Design review of a minibinder against a nucleotidyltransferase domain-containing protein

The target is a nucleotidyltransferase domain-containing protein from the Bacteroidota/Chlorobiota group, or possibly one domain of it: MPYGLSENILRQLTAVFDKYIQINEVILYGSRAKGNYNEGSDIDLTIVGDQLDFSILQQVNTDIDQLNLPWLFDISDYKTINNKKLIDHINRVGITIYKEEQ

The starting design is a 90-residue minibinder: DSEKAEKIYEKVEEDIEEMIEELRELVEENNYDISIVAEVVQKIKKFKTEIIEEVKDKLSEKQLYKVQDILVKNFKPYLKNLYEKLLEEN

Predicted starting complex, target first:
């Protein structure tokens, strides 16, 4: 199971992301992307999308919460991240778990 | 404007502290059983949604991202530390 996420869980997440044309890519980062996580570790996601705004981000959060998964998802909008260390981390260890088909 | 937003951030911080205390009581009431983590997670999710709903009409989009950061910065380390303690006790 990649990053502690089963194929079934990844499929549920994909079904949520597919609802939003504004989502171009979703990148997993943090401890799960590095492989040094435990069962309680948060799932750190950042979403790439030029048309993404806070309202859409909140809708995504709500949809994921409704899956009743046993983790907190930390979901951010990639273009709003100002922390250079965080951007470097995401670019170095980030794993694309969803990408809109071209 | 900025001063109003700062008062909102302070209130959110206070509400978070109160919620964390409630979570500590919940964990204690359940004798530090690791199975309580799922309920703790669901309570945090509900709390975060309620905070955003309460403040969304009072803040700009940039300020709402700030509230989201405040929520993450407080709950992420709490949950990590809680899980570590529960593993130690179980």

The site on the target combines hydrophobic side chains, including F54, W71 and L72, with acidic ones such as D42, D44, D65, D74 and D77. It also takes in strand backbone at F73 and I75 and a loop from N38 to G40. The binder faces it with helices 2 and 3. All structures and binding effects here are computed, and none has been measured in an experiment. Each variant carries one binder mutation and is compared with the parent sequence, meaning the best design up to that point.

I52T puts threonine in place of a helix 2 isoleucine that rests against target F54 and Q58. Computed binding goes down. T52 reaches the same residues, but a smaller, more polar side chain probably covers the phenyl ring less well. Elsewhere, binder Q42 loses its hydrogen bond to the backbone of target L69.

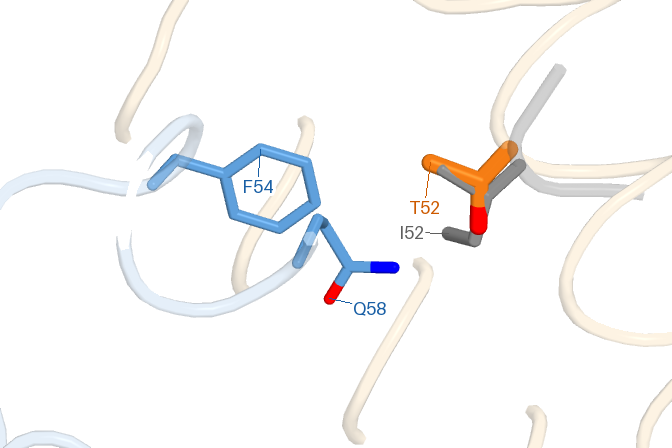
I52T beside target F54 and Q58, with the old side chain in gray, the new one in orange and target residues in blue. Only one of the repeated predictions is pictured each time, with dashes for its possible hydrogen bonds; the text counts only contacts that most of the models share.

V37H changes a helix 2 valine that has no steady contact with the target. The variant is expected to be a stronger binder and becomes the parent sequence. H37 just grazes target G40 and P70, while binder V41 loses touch with target L72. The longer reach may help, though such faint contacts hardly explain the gain.

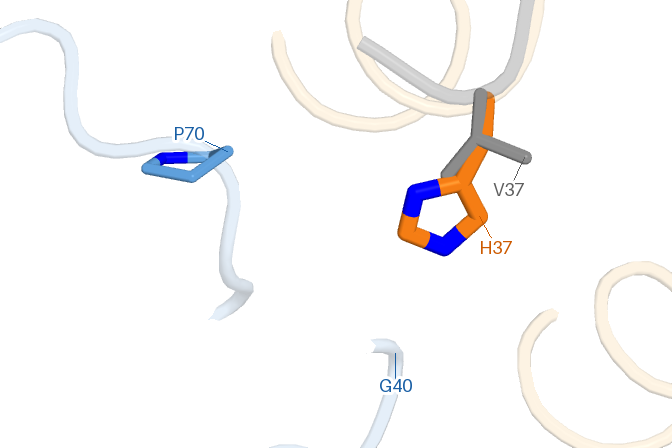
V37H with target G40 and P70.

In helix 3, Y83K replaces a tyrosine lying along target N38, E39 and G40. The mutation is predicted to impair binding. Lysine retains only the contact with G40, which suggests that a broad ring covers this loop better than a flexible chain, even a positive one near acidic E39.

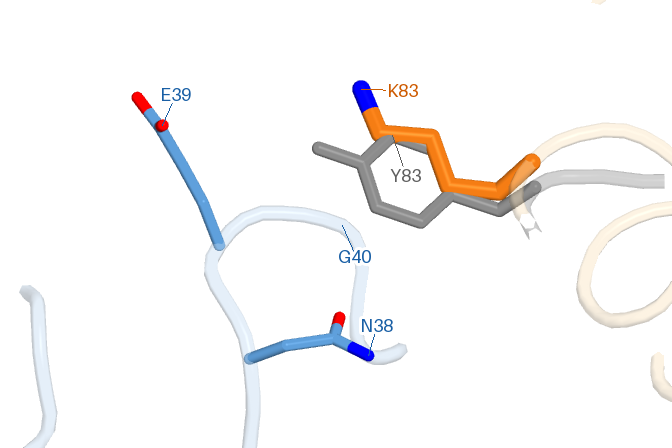
Y83K at the target loop of N38, E39 and G40.

Y65Q alters a helix 3 tyrosine that sits against target F54, D77 and T80 and hydrogen-bonds to D77 and the F54 backbone. Computed binding falls sharply. Q65 touches only F54, without those hydrogen bonds, and binder I52 and E61 lose contacts too. The tyrosine may help seat this whole end of the interface.

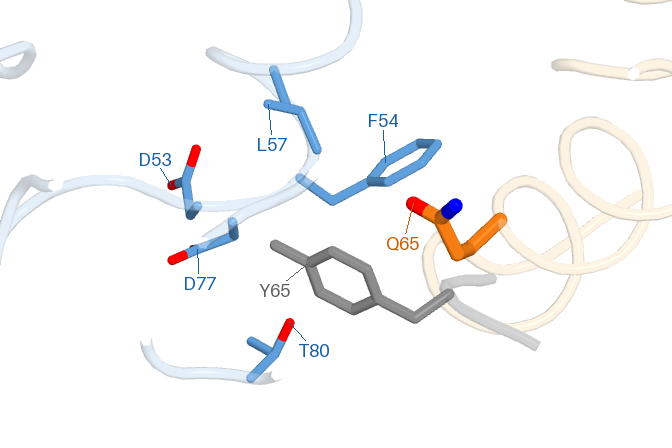
Y65Q among target F54, D77 and T80.

V41Y enlarges a helix 2 valine in contact with target W71. This variant is far inferior by the score. Its bound arrangement cannot be modelled reliably, so the new contacts are unknown. One possibility is that tyrosine is too bulky for the space between the helix and the target loop.

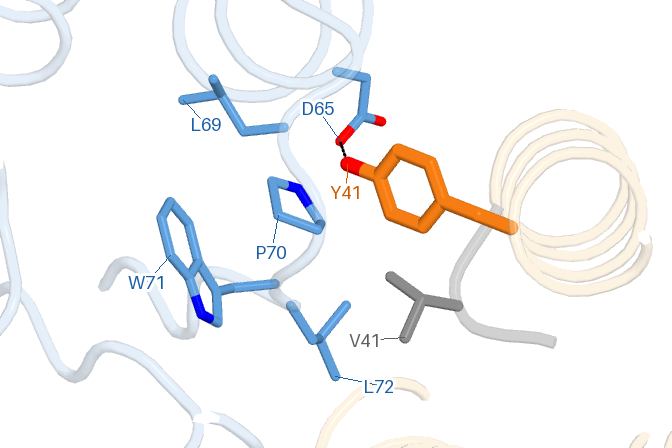
V41Y near target P70, W71 and L72.

Y65K puts a positive charge in place of the helix 3 tyrosine that spans target F54, D77 and T80. The result is expected to be a much weaker binder. No trustworthy placement emerges, leaving only the inference that a possible attraction to D77 cannot make up for the ring and its hydroxyl.

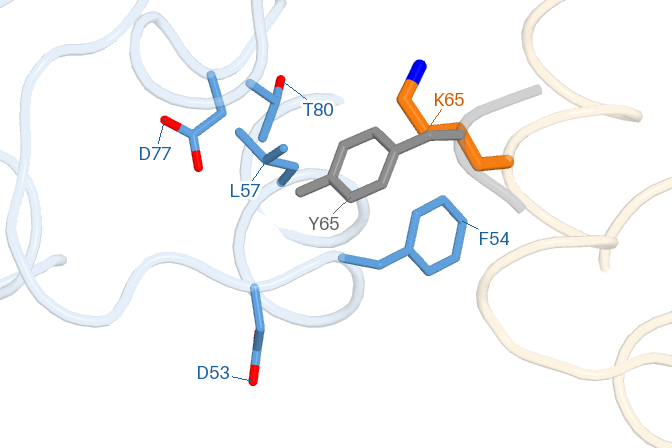
Y65K with target F54, D77 and T80.

K76R exchanges a helix 3 lysine that touches target D42 and forms salt bridges with target D44 and D74. Computed binding is about the same, and the parent sequence keeps lysine. Arginine preserves the salt bridges, although binder Q68 loses its contacts with target F54 and I75. Either positive side chain seems to suit this acidic patch.

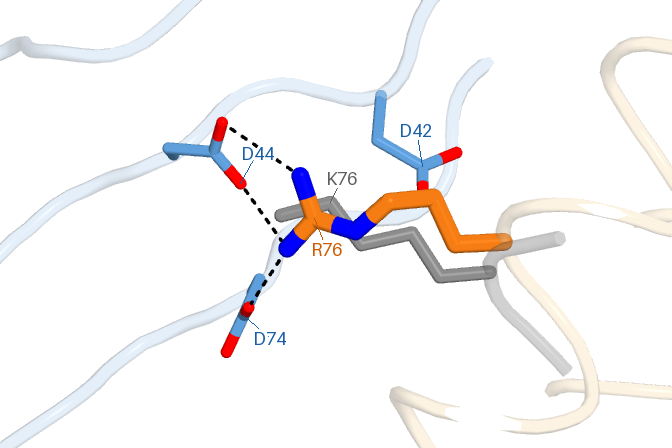
K76R facing target D42, D44 and D74.

Q68M replaces a helix 3 glutamine that meets target F54 and hydrogen-bonds to the backbone of target I75. Predicted binding hardly moves, so the mutation is not kept. Methionine gives up the hydrogen bond and lies against target F54 and L57, perhaps an even trade of polar for hydrophobic contact.

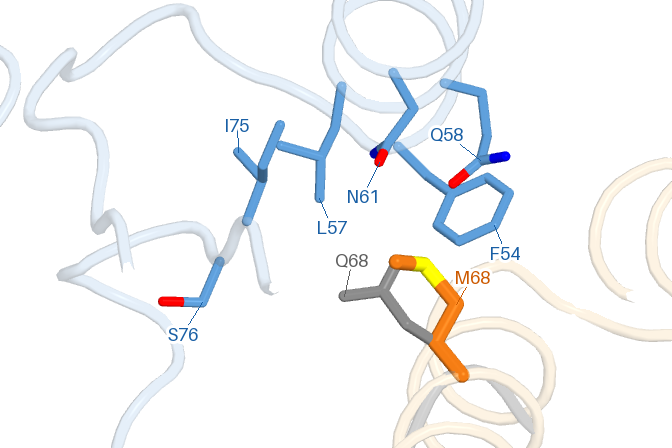
Q68M near target F54, L57 and I75.

On helix 2, K48R changes a lysine that only brushes target L72 and F73. Computed binding goes up, and R48 joins H37 in the parent sequence. The arginine rests on target L72, hydrogen-bonds to the F73 backbone and forms a salt bridge with D74. Its broad guanidinium group probably engages this strand in ways lysine cannot. Binder V41 also regains target L72, and binder K76 pairs with target D42.

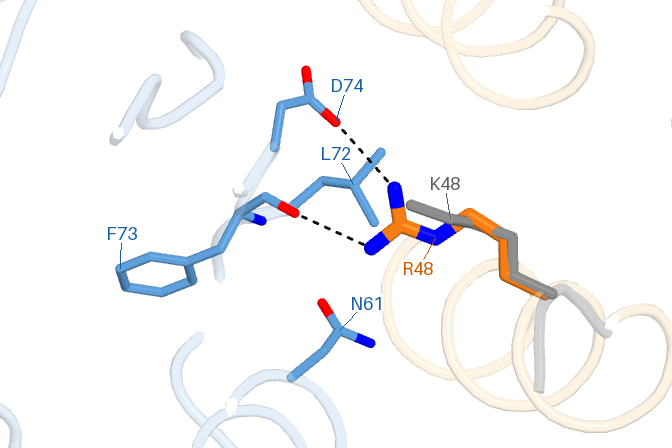
K48R beside target L72, F73 and D74.

Q68Y introduces a ring at the helix 3 glutamine, which in this parent sequence touches only target F54. The variant is level by the score and is set aside. Y68 contacts target F54 and I75 and hydrogen-bonds to the I75 backbone. The contacts do not explain why these additions bring no gain.

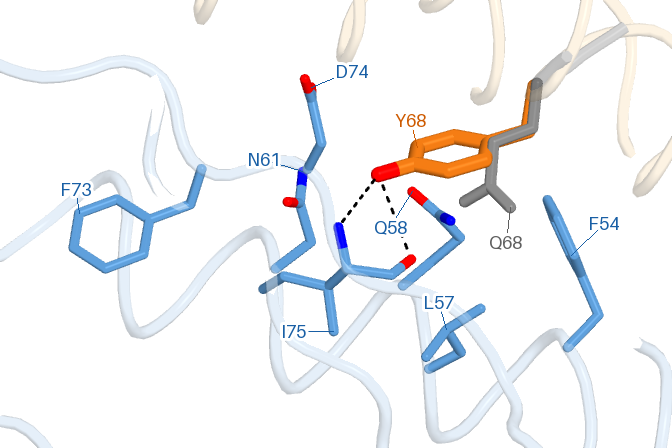
Q68Y with target F54, L57 and I75.

Y65R substitutes arginine for the helix 3 tyrosine, now lying against target F54 and T80 and hydrogen-bonded to target D77. It is predicted to impair binding. R65 still reaches F54 and T80 but lacks the bond to D77, and binder K76 loses its salt bridge to target D42. The flat guanidinium may partly imitate a ring, though the larger losses with glutamine and lysine arise in a different parent sequence.

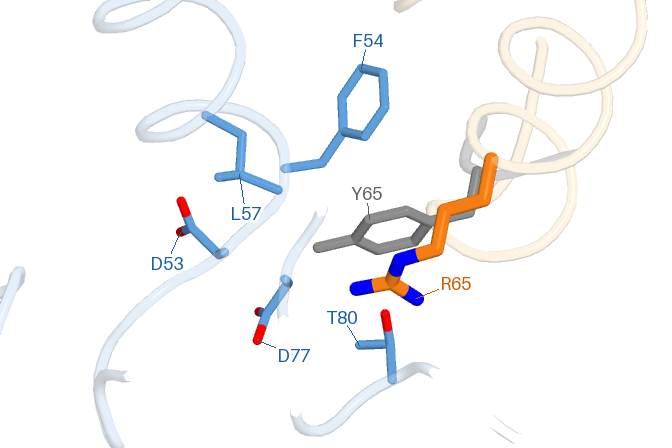
Y65R among target F54, D77 and T80.

H37F swaps the helix 2 histidine, now settled against target G40, for phenylalanine. Computed binding is essentially unchanged, and histidine stays. F37 makes the same contact, suggesting that a ring's bulk matters more here than histidine's polar nitrogens.

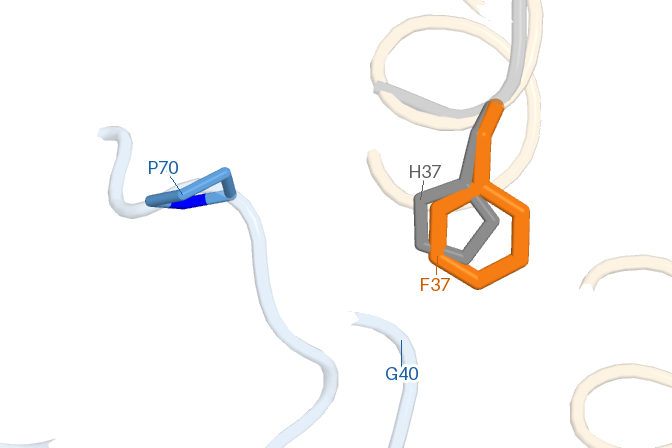
H37F next to target G40 and P70.

E61Q removes the charge from a helix 3 glutamate that touches target F54 and hydrogen-bonds to its backbone. The variant is expected to bind about as well as the parent sequence, which is retained. Q61 preserves these interactions and also meets target D53. Any repulsion between the glutamate and D53 therefore appears to cost little.

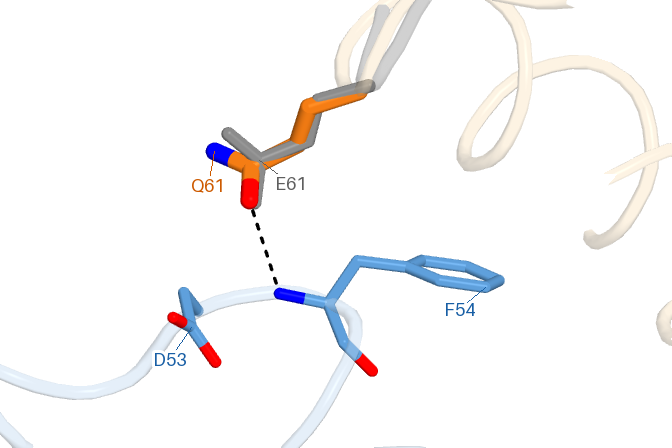
E61Q beside target D53 and F54.

L64V shortens a helix 3 leucine that leans on target F54. Computed binding drops steeply. Valine still touches F54, but contacts shift far away: binder H37 leaves target G40, binder V41 trades target L72 for P70, and binder R48 switches from target D74 to D65. The shorter, beta-branched residue, which is also less suited to a helix, may change how the whole binder sits.

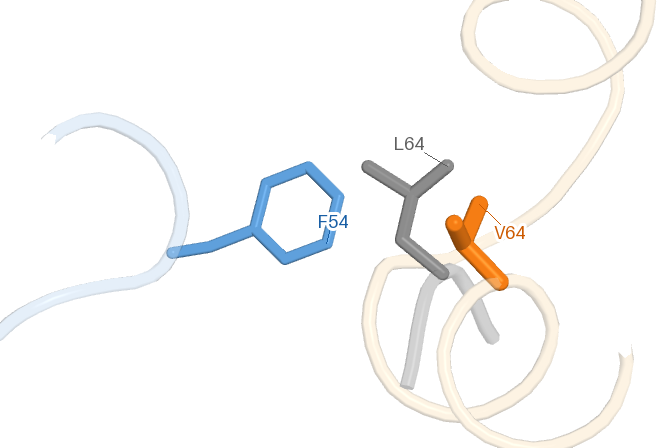
L64V against target F54.

E61D keeps the charge but shortens the helix 3 glutamate that contacts target F54 and its backbone. It is neither superior nor inferior by the score and is not carried forward. D61 still touches F54 without the backbone hydrogen bond, so that bond seems dispensable.

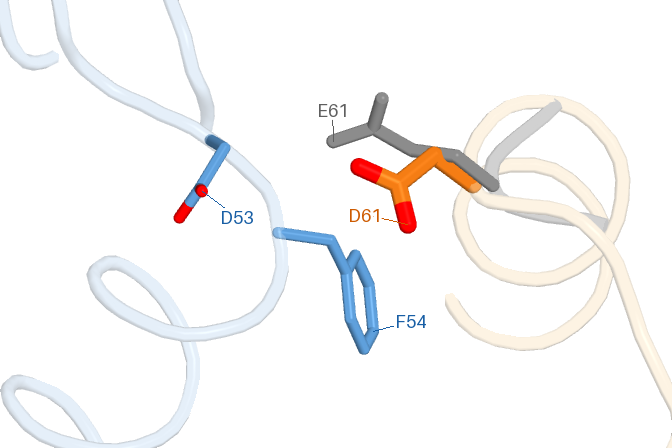
E61D with target D53 and F54.

V72M lengthens a helix 3 valine that rests against target D74. The mutation is predicted to improve binding and enters the parent sequence. M72 reaches target L72 as well as D74, plausibly burying more hydrophobic surface. Neighbouring changes may also matter: binder Q68 recovers its hydrogen bond to the target I75 backbone, while binder R48 leaves target L72 and moves its salt bridge from target D74 to D65.

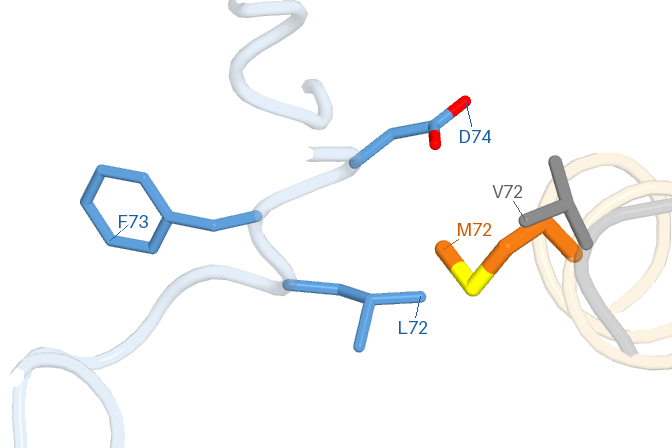
V72M near target L72, F73 and D74.

The best design overall combines V37H, K48R and V72M. It is expected to be a much stronger binder than the starting design, and its interface is modelled with confidence.

Its sequence is: DSEKAEKIYEKVEEDIEEMIEELRELVEENNYDISIHAEVVQKIKKFRTEIIEEVKDKLSEKQLYKVQDILMKNFKPYLKNLYEKLLEEN

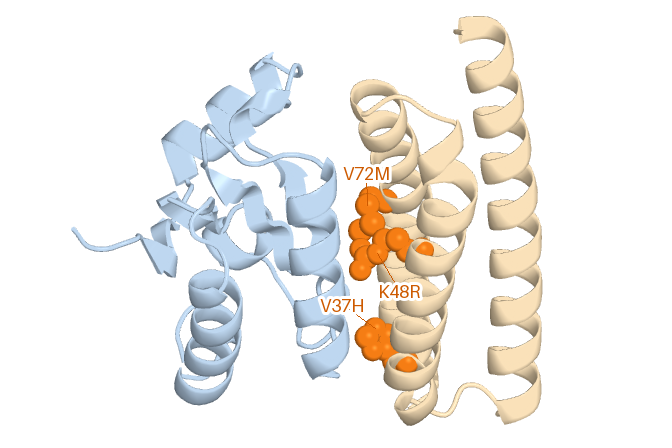
The whole final complex, with the target in pale blue, the binder in pale orange and the side chains changed by V37H, K48R and V72M as orange spheres.

The predictions favor a binder that covers target F54 at one end of the site and target W71 and L72 toward the other. Around F54, they prefer binder I52, L64 and Y65 to every replacement tried, with the tyrosine supplying both a ring and a hydrogen bond to target D77. Near W71 and L72, they favor a compact valine at binder position 41 and the longer reach of methionine at binder position 72. The target loop around G40 appears to suit rings, with histidine or phenylalanine at binder position 37 and tyrosine at 83.

The target's acidic residues are best matched in these models by arginine at binder position 48, which also bonds to the target F73 backbone, and by lysine or arginine at 76. Binder positions 61 and 68 tolerate the substitutions tried, without benefit. Binder Q42, I44, K45 and L79 also contact the target, but their preferences are untested. The predictions argue most strongly against tyrosine at binder position 41, valine at 64, and glutamine or lysine at 65, and they also disfavor threonine at 52, arginine at 65 and lysine at 83. Even on this acidic surface, trading an interface tyrosine for a positive charge lowers computed binding wherever it is tried.